# Tuning an antibody against a Finegoldia G5 domain

The target was a G5 domain-containing protein from Finegoldia, possibly represented here by just one domain. The antibody Fv sat along its strands and adjoining loops, meeting a mixture of nonpolar and charged side chains.

Target sequence: MKKYGEDVAIVEENPKPTKIYDNNLRQGEQIVIKKGTPTIKKLYYEDINGQPTIKKEEIIEEGSPTVIRVGTKGIVNDLNVSKSDM

Starting antibody: VH: EVQLVESGGGLVQPGGSLRLSCATSGYLLLRGAIHWVRQAPGKGLEWVASIKYSDDKTNYNQRFKGRFTISLDKSKRTAYLQMNSLRAEDTAVYYCASNLNDYLDYWGQGTLVTVSS VL: DIQMTQSPSSLSASVGDRVTITCRASQSVEEDDNDLLHWYQQKPGKAPKVLISYAVVLESGVPSRFSGSGSGTDFTLTISSLQPEDFATYYCQHSLNDPLTFGQGTKVEIK

Here is the predicted structure of the unmutated complex.
């Protein structure tokens, strides 16, 4: 049986992207305005009966999502009385 | 560091059976699933099956259900694909792959299965 | 099952050309405002490699000449200035539900 902390892994988990809608961009335009960073976690494992098992997770650094500007100019639901039709 | 190594491919006659292995290294795979994806010569990629490490939940492409069985030996960190009743159209390179995200982050180099008389 | 249809199936292009590949899903692949649509590059004799995740996010180490766009059912992969190392087959793939399915691939060849 390995000691606690000897079976440790660093995991990088990418947050899902976040969309910011912008009626100054045409529908169909998408611009990555900020590249995300991963959440960095430390995972602690313990071998129990020959099976490695995750015992604890610790966040070392919180990541940030990739941010995307998504155009909405010309979308029908924005066109009825919406500002984007002006 | 994640590594996936397939083995067990080879020549087999129609109607035969073969078991593929996917040896994995690194504890990161314990958070995700192991997948089998195949590619017939000159053709595209076709997802076969997956097994989730945490709960052994299996999912199959219905085209292969009943003939192919995915399994996982957690103590060996090895996934398996048992292929039965093999046909010529099962000739392909078989990749194992894994996901830590919603897509297949890591791939092995594949093992060739040839089904012919 | 969600069918993924790529267009074109193949194309010939010269170094420096702008290349556009489309992918259409038979139904929306959006979940919680995220498009679960990913692009892979595969060179002969090699395993696929992910280039773009969630339709638009460039994976680490992927050159900036690659870009993705689209949402819902219609997606595009663009290579702004084709380089010799970009001659490969490209696949789109959804991860919304089982079975995961790939497009049939688009082979990019030297003209």
């Amino acid at each position: 049986m390995k000691k606690y902390g000897e079976d440790v892994a660093i995991v990088e988990e990418n947050p899902k992207p976040t969309k910011i809608y912008d009626n100054n961009l045409r529908q169909g335009e998408q611009i990555v305005i900020k590249k995300g960073t991963p959440t960095i976690k430390k995972l602690y494992y313990e071998d129990i009966n020959g099976q490695p098992t995750i015992k604890k997770e610790e966040i070392i650094e919180e990541g940030s999502p990739t941010v995307i500007r998504v155009g909405t100019k010309g979308i029908v639901n924005d066109l009825n009385v919406s500002k984007s039709d002006m | 560091e994640v590594q996936l190594v397939e083995s067990g491919g080879g020549l087999v006659q129609p109607g035969g059976s073969l078991r593929l292995s996917c040896a994995t290294s690194g504890y990161l795979l314990l958070r995700g699933a192991i997948h089998w994806v195949r590619q017939a010569p000159g053709k595209g990629l076709e997802w076969v099956a997956s097994i989730k490490y945490s709960d052994d939940k299996t999912n199959y492409n219905q085209r292969f259900k009943g003939r192919f069985t995915i399994s996982l030996d957690k103590s060996k960190r090895t996934a398996y694909l048992q292929m039965n009743s093999l046909r010529a159209e099962d000739t392909a390179v078989y990749y194992c792959a894994s996901n830590l995200n919603d897509y297949l982050d890591y791939w092995g180099q594949g093992t060739l299965v040839t089904v012919s008389s | 099952d969600i069918q993924m249809t790529q267009s074109p199936s193949s194309l010939s292009a010269s170094v420096g050309d702008r290349v556009t590949i489309t992918c259409r899903a038979s139904q929306s692949v959006e979940e919680d405002d995220n498009d679960l649509l990913h692009w892979y590059q595969q060179k002969p004799g090699k395993a696929p490699k992910v280039l773009i995740s969630y339709a638009v996010v460039l994976e680490s180490g992927v050159p900036s000449r690659f870009s993705g766009s689209g949402s819902g059912t219609d997606f595009t992969l663009t290579i702004s200035s084709l380089q010799p190392e970009d001659f490969a087959t490209y696949y789109c793939q959804h991860s919304l539900n089982d079975p995961l399915t790939f497009g049939q691939g688009t082979k990019v060849e030297i003209k």

Residues are numbered sequentially along each chain, not by an antibody scheme. All structures and outcomes were computed predictions, with no binding measurements behind them. Each design was built on and compared with the baseline, the best design up to that point.

## CDR-H1 and the light-chain loops

The first design changed heavy-chain arginine 31 to phenylalanine and light-chain valine 56 to threonine, and ranked far lower. Originally, Arg31 formed salt bridges with target Glu13 and Glu57, while Val56 lay against target Gln30 and Ile68. No reliable pose emerged to show what replaced these contacts.

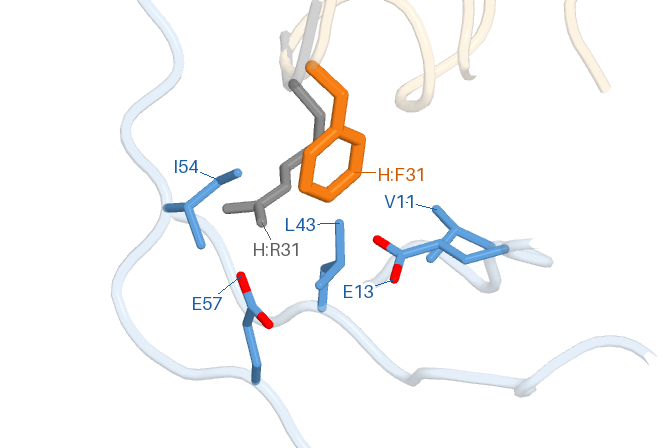
Heavy-chain arginine 31 (old side chain, gray) to phenylalanine (new, orange), with target residues including Glu13, Leu43 and Glu57 in blue. In every panel, a dashed line is a polar contact in that particular model; the description keeps to bonds found in a majority of the models.

Mutating heavy-chain leucine 30 to asparagine and light-chain valine 56 to phenylalanine left the ranking about level, and the baseline stayed. The pose shifted, with heavy-chain residue 30 trading target Tyr45 and Pro52 for Ile54. Light-chain Phe56 kept valine's partners, suggesting room for a larger nonpolar group.

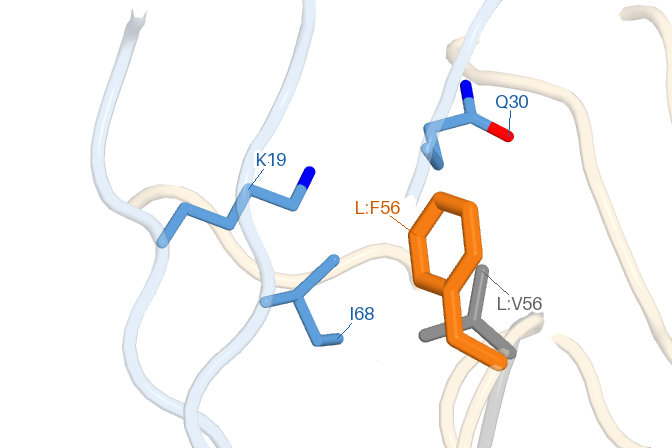
Light-chain valine 56 to phenylalanine, with target Lys19, Gln30 and Ile68.

Heavy-chain tyrosine 27 to isoleucine, with light-chain leucine 58 to tyrosine, ranked lower. Ile27 still packed against target Ala9 and Tyr45 and added Pro52, but lost the hydrogen bonds to Asp7 and Tyr45. That loss may have outweighed light-chain Tyr58's fuller contact with target Lys35.

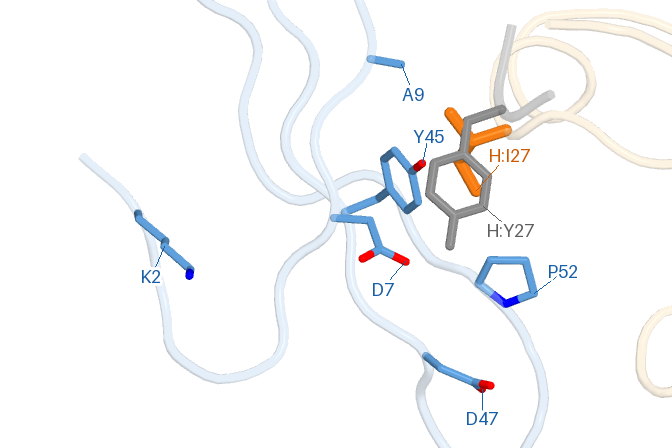
Heavy-chain tyrosine 27 to isoleucine, with target residues including Asp7, Ala9, Tyr45 and Pro52.

Heavy-chain arginine 31 to isoleucine and light-chain asparagine 34 to valine together ranked higher, becoming the baseline. Ile31 gave up the salt bridges but nestled against target Val11 and Leu43, and removed a positive charge near target Lys41. Light-chain Val34 stayed against target Lys16, losing asparagine's hydrogen bond to the Pro17 backbone. Heavy-chain Leu100 also reached target Val11 and Glu13, and heavy-chain Asn101 bonded to the target's Asn14 backbone. Better nonpolar packing plausibly helped, though neither mutation was tested alone.

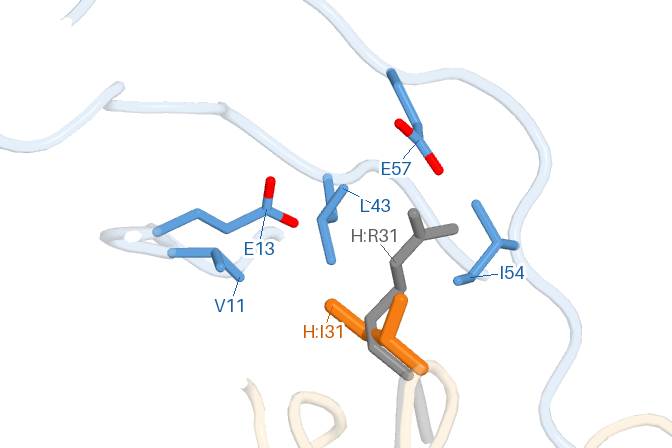
Heavy-chain arginine 31 to isoleucine, with target residues including Val11, Glu13 and Leu43.

## CDR-H3 and the loop around target Lys16

Changing heavy-chain aspartate 102 to tyrosine and light-chain valine 57 to tyrosine sent the ranking far lower. Asp102 had paired with target Lys16, and Val57 had rested on target Pro17 and Thr66. Lost charge or added bulk could have been responsible, but the model found no dependable pose.

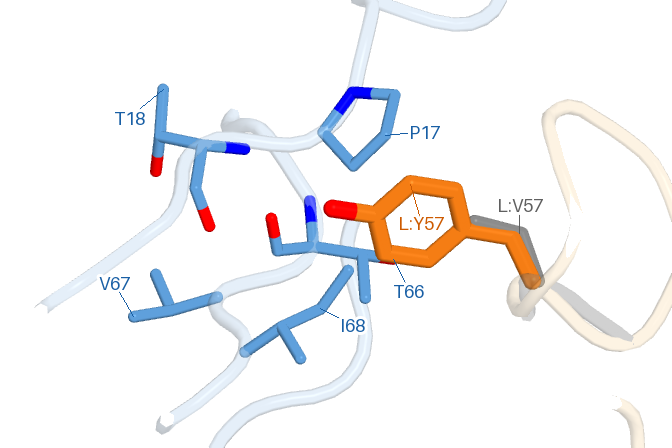
Light-chain valine 57 to tyrosine, overlaid on the earlier design's pose, with target residues including Pro17 and Thr66.

On its own, heavy-chain asparagine 101 to tyrosine ranked lower. Its backbone hydrogen-bond partner moved from target Asn14 to Glu12, and it packed against Glu13. Neighboring heavy-chain Leu100 lost target Val11 and Glu13, as though the ring had crowded it out.

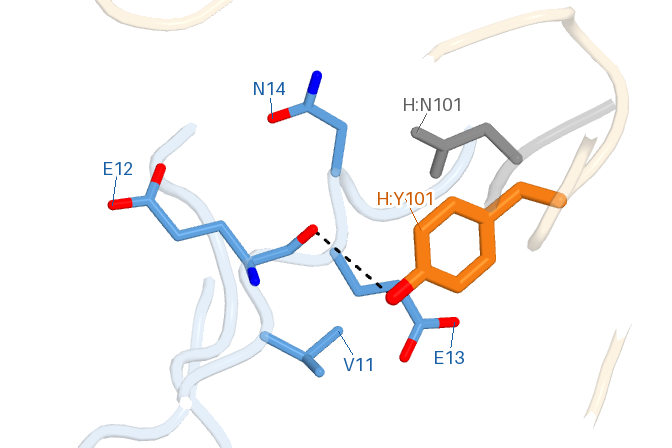
Heavy-chain asparagine 101 to tyrosine, with target Val11, Glu12, Glu13 and Asn14.

A design with light-chain valine 34 to phenylalanine and valine 56 to aspartate fell far lower. The valines had touched target Lys16 and Ile68, respectively. A charge beside isoleucine would probably be costly, but without a trustworthy pose the cause stayed open.

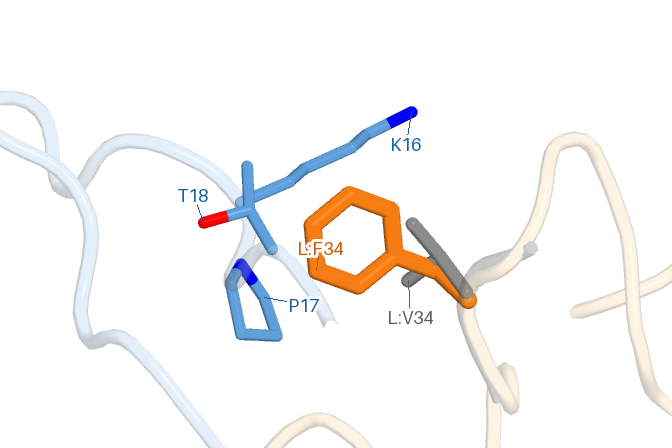
Light-chain valine 34 to phenylalanine, overlaid on the earlier design's pose, with target Lys16, Pro17 and Thr18.

Pairing heavy-chain asparagine 101 to aspartate with light-chain aspartate 33 to glutamate gave a lower ranking. Residue 101 lost its hydrogen bond to target Asn14, and the longer light-chain Glu33 only grazed target Tyr21, where aspartate had hydrogen-bonded and packed. A new salt bridge from light-chain Glu30 to target Lys19 apparently did not compensate.

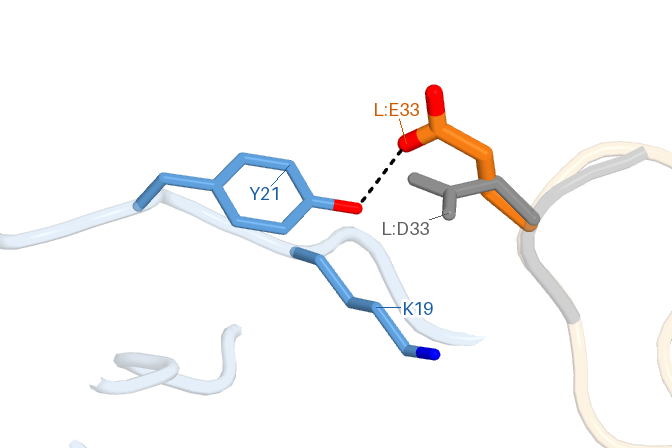
Light-chain aspartate 33 to glutamate, with target Lys19 and Tyr21.

Light-chain aspartate 35 to tyrosine plus tyrosine 54 to valine ranked far lower. The mutations removed the acid paired with target Lys19 and the ring covering target Lys16 and Pro17. The resulting pose was too uncertain to interpret.

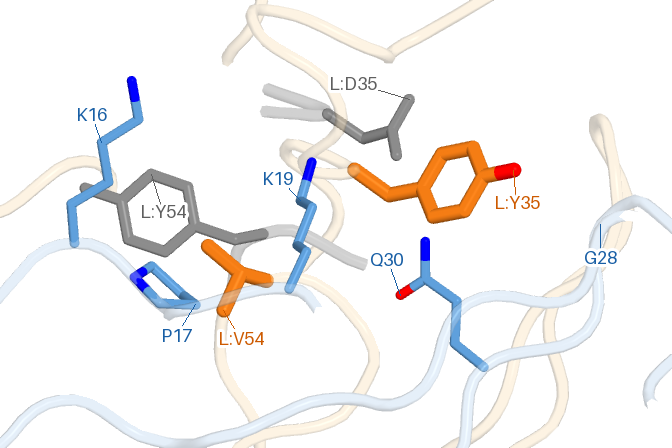
Light-chain tyrosine 54 to valine and aspartate 35 to tyrosine, with target residues including Lys16, Pro17 and Lys19.

With heavy-chain leucine 28 to tyrosine and light-chain tyrosine 54 to arginine, the design ranked far lower. Tyr28 extended its contacts from target Val11 to Ala9 and Ile10, but heavy-chain Ile31 lost Val11. Light-chain Arg54 bonded to the target's Asn14 backbone and kept Pro17, yet left Lys16, perhaps repelled by its like charge.

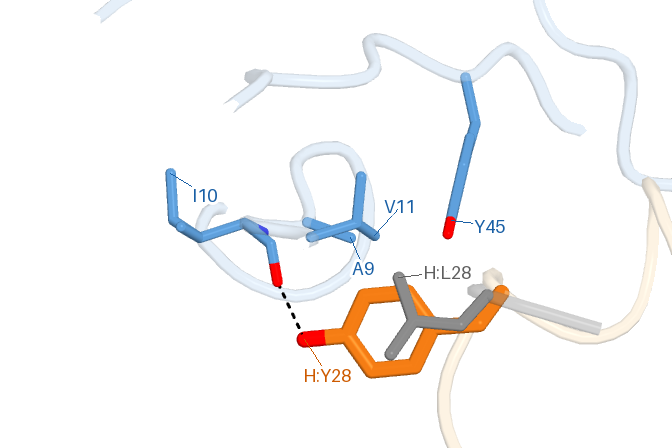
Heavy-chain leucine 28 to tyrosine, with target Ala9, Ile10, Val11 and Tyr45.

Heavy-chain asparagine 101 to aspartate, this time alone, ranked about the same and was not kept. The similarly shaped side chain preserved the hydrogen bond to the target's Asn14 backbone. This pointed to light-chain Glu33, alone or in combination, as the liability in the earlier pair.

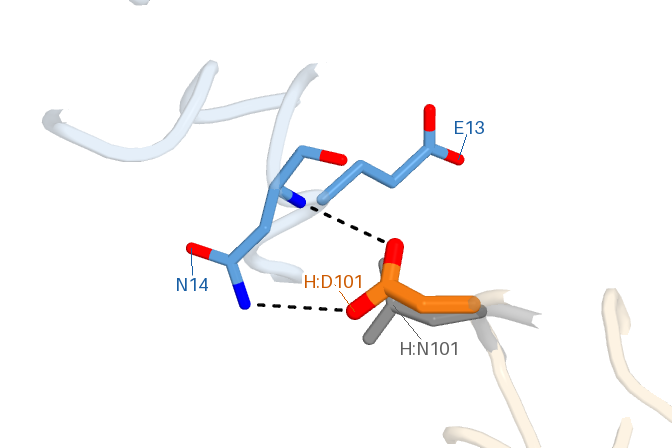
Heavy-chain asparagine 101 to aspartate, with target Glu13 and Asn14.

The single mutation of heavy-chain aspartate 102 to isoleucine ranked lower. The salt bridge to target Lys16 vanished with no lasting contact in its place, and heavy-chain Ile31 and Leu100 also lost some packing. The acid seemed to help hold the wider interface in position.

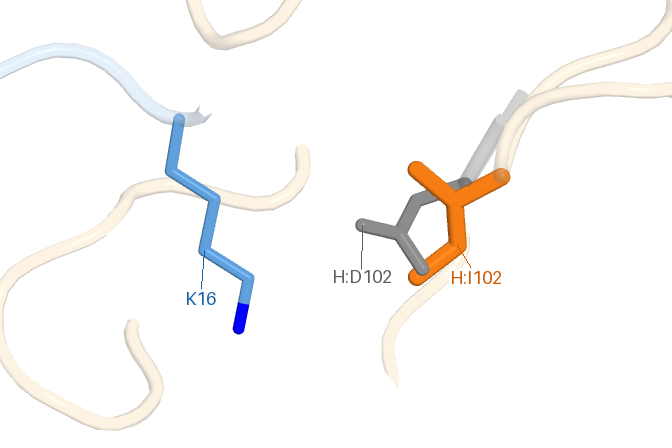
Heavy-chain aspartate 102 to isoleucine, with target Lys16.

## The heavy-chain loops and the surface around target Tyr45

Heavy-chain leucine 29 to phenylalanine ranked higher and was carried forward. Leucine had made no consistent target contact, whereas the ring reached target Tyr45 and Pro52, both natural partners for an aromatic group. Heavy-chain Leu30 gained target Leu43, although heavy-chain Tyr53 and Arg77 let go of Pro52. Filling out this nonpolar patch likely explained the gain.

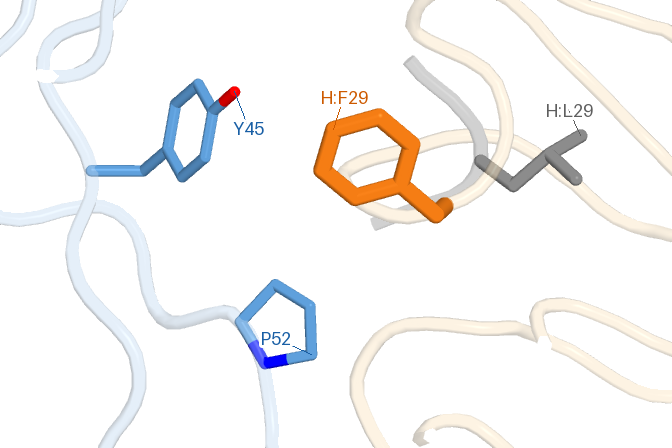
Heavy-chain leucine 29 to phenylalanine, with target Tyr45 and Pro52.

Next, heavy-chain aspartate 102 to threonine with light-chain glutamate 59 to lysine ranked far lower. Thr102 lost the pairing with target Lys16, and Lys59 merely brushed target Asn14 from a position previously out of steady contact. Heavy-chain Phe29 also came away from target Tyr45 and Pro52.

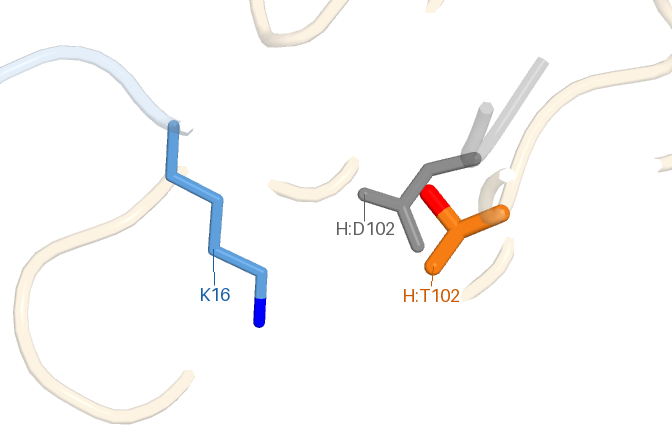
Heavy-chain aspartate 102 to threonine, with target Lys16.

Light-chain aspartate 35 to lysine and glutamate 59 to aspartate produced a far lower ranking. Reversing the charge that had paired with target Lys19 probably turned attraction into repulsion, though no credible pose was available to check this.

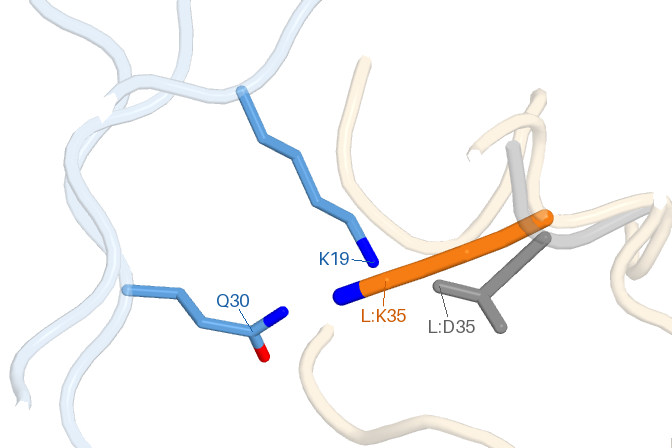
Light-chain aspartate 35 to lysine, overlaid on the earlier design's pose, with target Lys19 and Gln30.

The combination of heavy-chain aspartate 102 to tryptophan and light-chain valine 34 to lysine ranked far lower. Trp102 lay against target Lys16, while light-chain Lys34 retained Lys16 and Pro17 and added a hydrogen bond to the latter's backbone. Despite these contacts, Lys16 had lost an opposite charge and gained a like one, a plausible penalty.

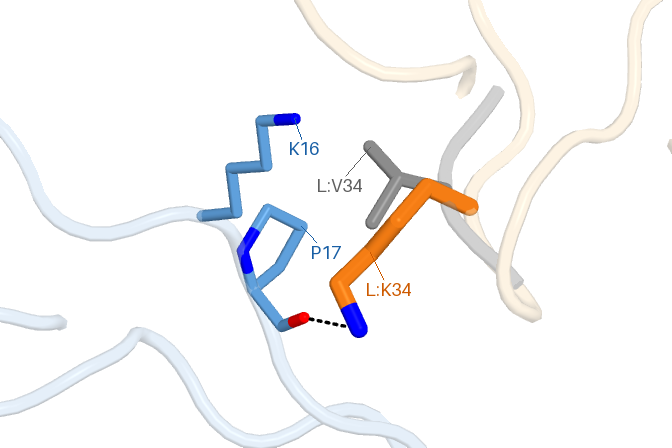
Light-chain valine 34 to lysine, with target Lys16 and Pro17.

Heavy-chain leucine 30 to arginine, alongside light-chain valine 57 to methionine, ranked far lower. Met57 kept target Pro17 and Thr66. Heavy-chain Arg30 gained a salt bridge to target Glu13 but abandoned Tyr45, Pro52 and Ile54, and heavy-chain Ile31 lost target Val11 and Leu43. The charge pair seemed a poor exchange for that packing.

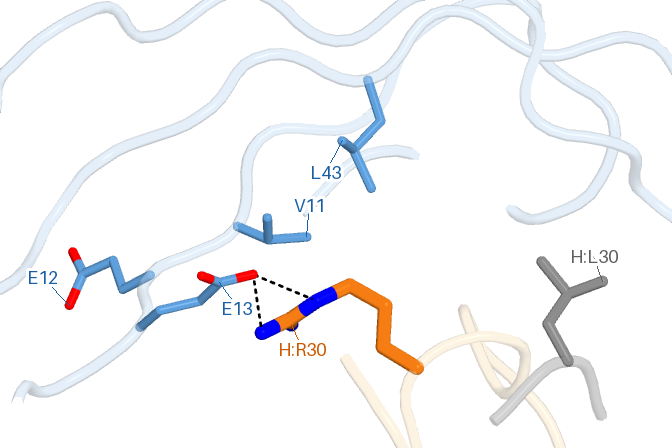
Heavy-chain leucine 30 to arginine, with the old binder overlaid on the new pose and target residues including Val11, Glu13 and Leu43.

Heavy-chain tyrosine 53 to isoleucine with asparagine 101 to aspartate ranked higher and became the baseline. Asp101 kept the hydrogen bond to the target's Asn14 backbone and now also bonded to and packed against its side chain. Heavy-chain residue 53 had no stable target contact before or after. Since Asp101 alone had been neutral on an earlier baseline, the credit could not be divided.

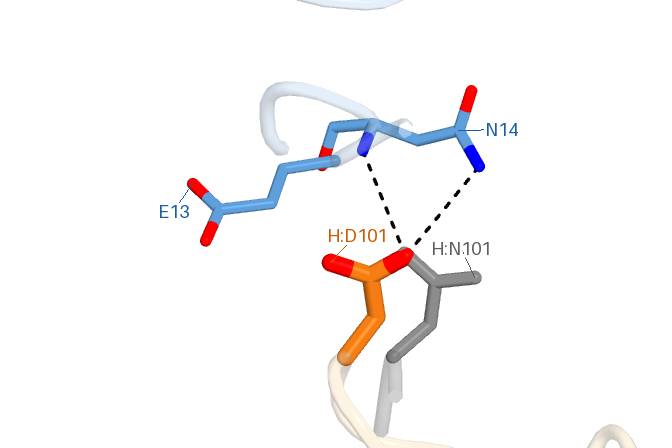
Heavy-chain asparagine 101 to aspartate, with target Glu13 and Asn14.

## What the target wants from a binder

That last design was the best overall, ranking far higher than the start, with a confidently predicted interface. It carried the mutations to heavy-chain Phe29, Ile31, Ile53 and Asp101, and light-chain Val34.

Final antibody: VH: EVQLVESGGGLVQPGGSLRLSCATSGYLFLIGAIHWVRQAPGKGLEWVASIKISDDKTNYNQRFKGRFTISLDKSKRTAYLQMNSLRAEDTAVYYCASNLDDYLDYWGQGTLVTVSS VL: DIQMTQSPSSLSASVGDRVTITCRASQSVEEDDVDLLHWYQQKPGKAPKVLISYAVVLESGVPSRFSGSGSGTDFTLTISSLQPEDFATYYCQHSLNDPLTFGQGTKVEIK

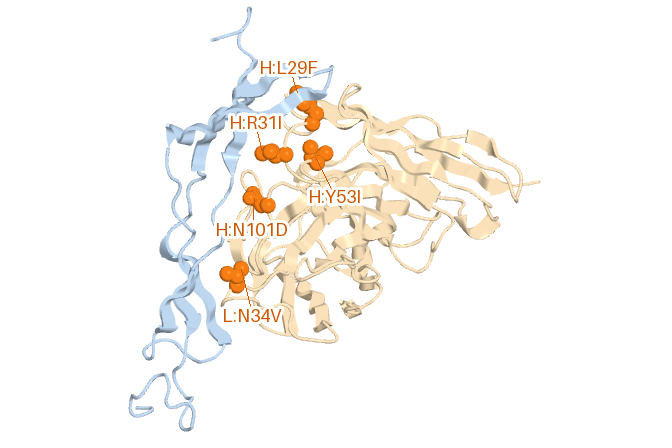
The final complex, with the target pale blue, the antibody pale orange and side chains that differ from the start as orange spheres.

The predictions favored nonpolar side chains over the target's Val11, Leu43, Tyr45, Pro52 and Ile54: an aromatic at heavy-chain 29, and branched aliphatics at 30 and 31. They also favored aspartates at heavy-chain 102 and light-chain 35, facing target Lys16 and Lys19. Short hydrogen-bonding side chains suited heavy-chain 101, beside target Asn14, and light-chain 33, beside target Tyr21. Light-chain Val34, Tyr54 and Val57 surrounded target Pro17, and a nonpolar light-chain residue 56 covered target Ile68.

The predictions argued against removing those aspartates, adding positive charge near the target's lysines, placing a large ring at heavy-chain 101, or trading heavy-chain Leu30's packing for a salt bridge. Much of this evidence came from paired mutations, so the single changes at heavy-chain 29, 101 and 102 offered the firmest guidance.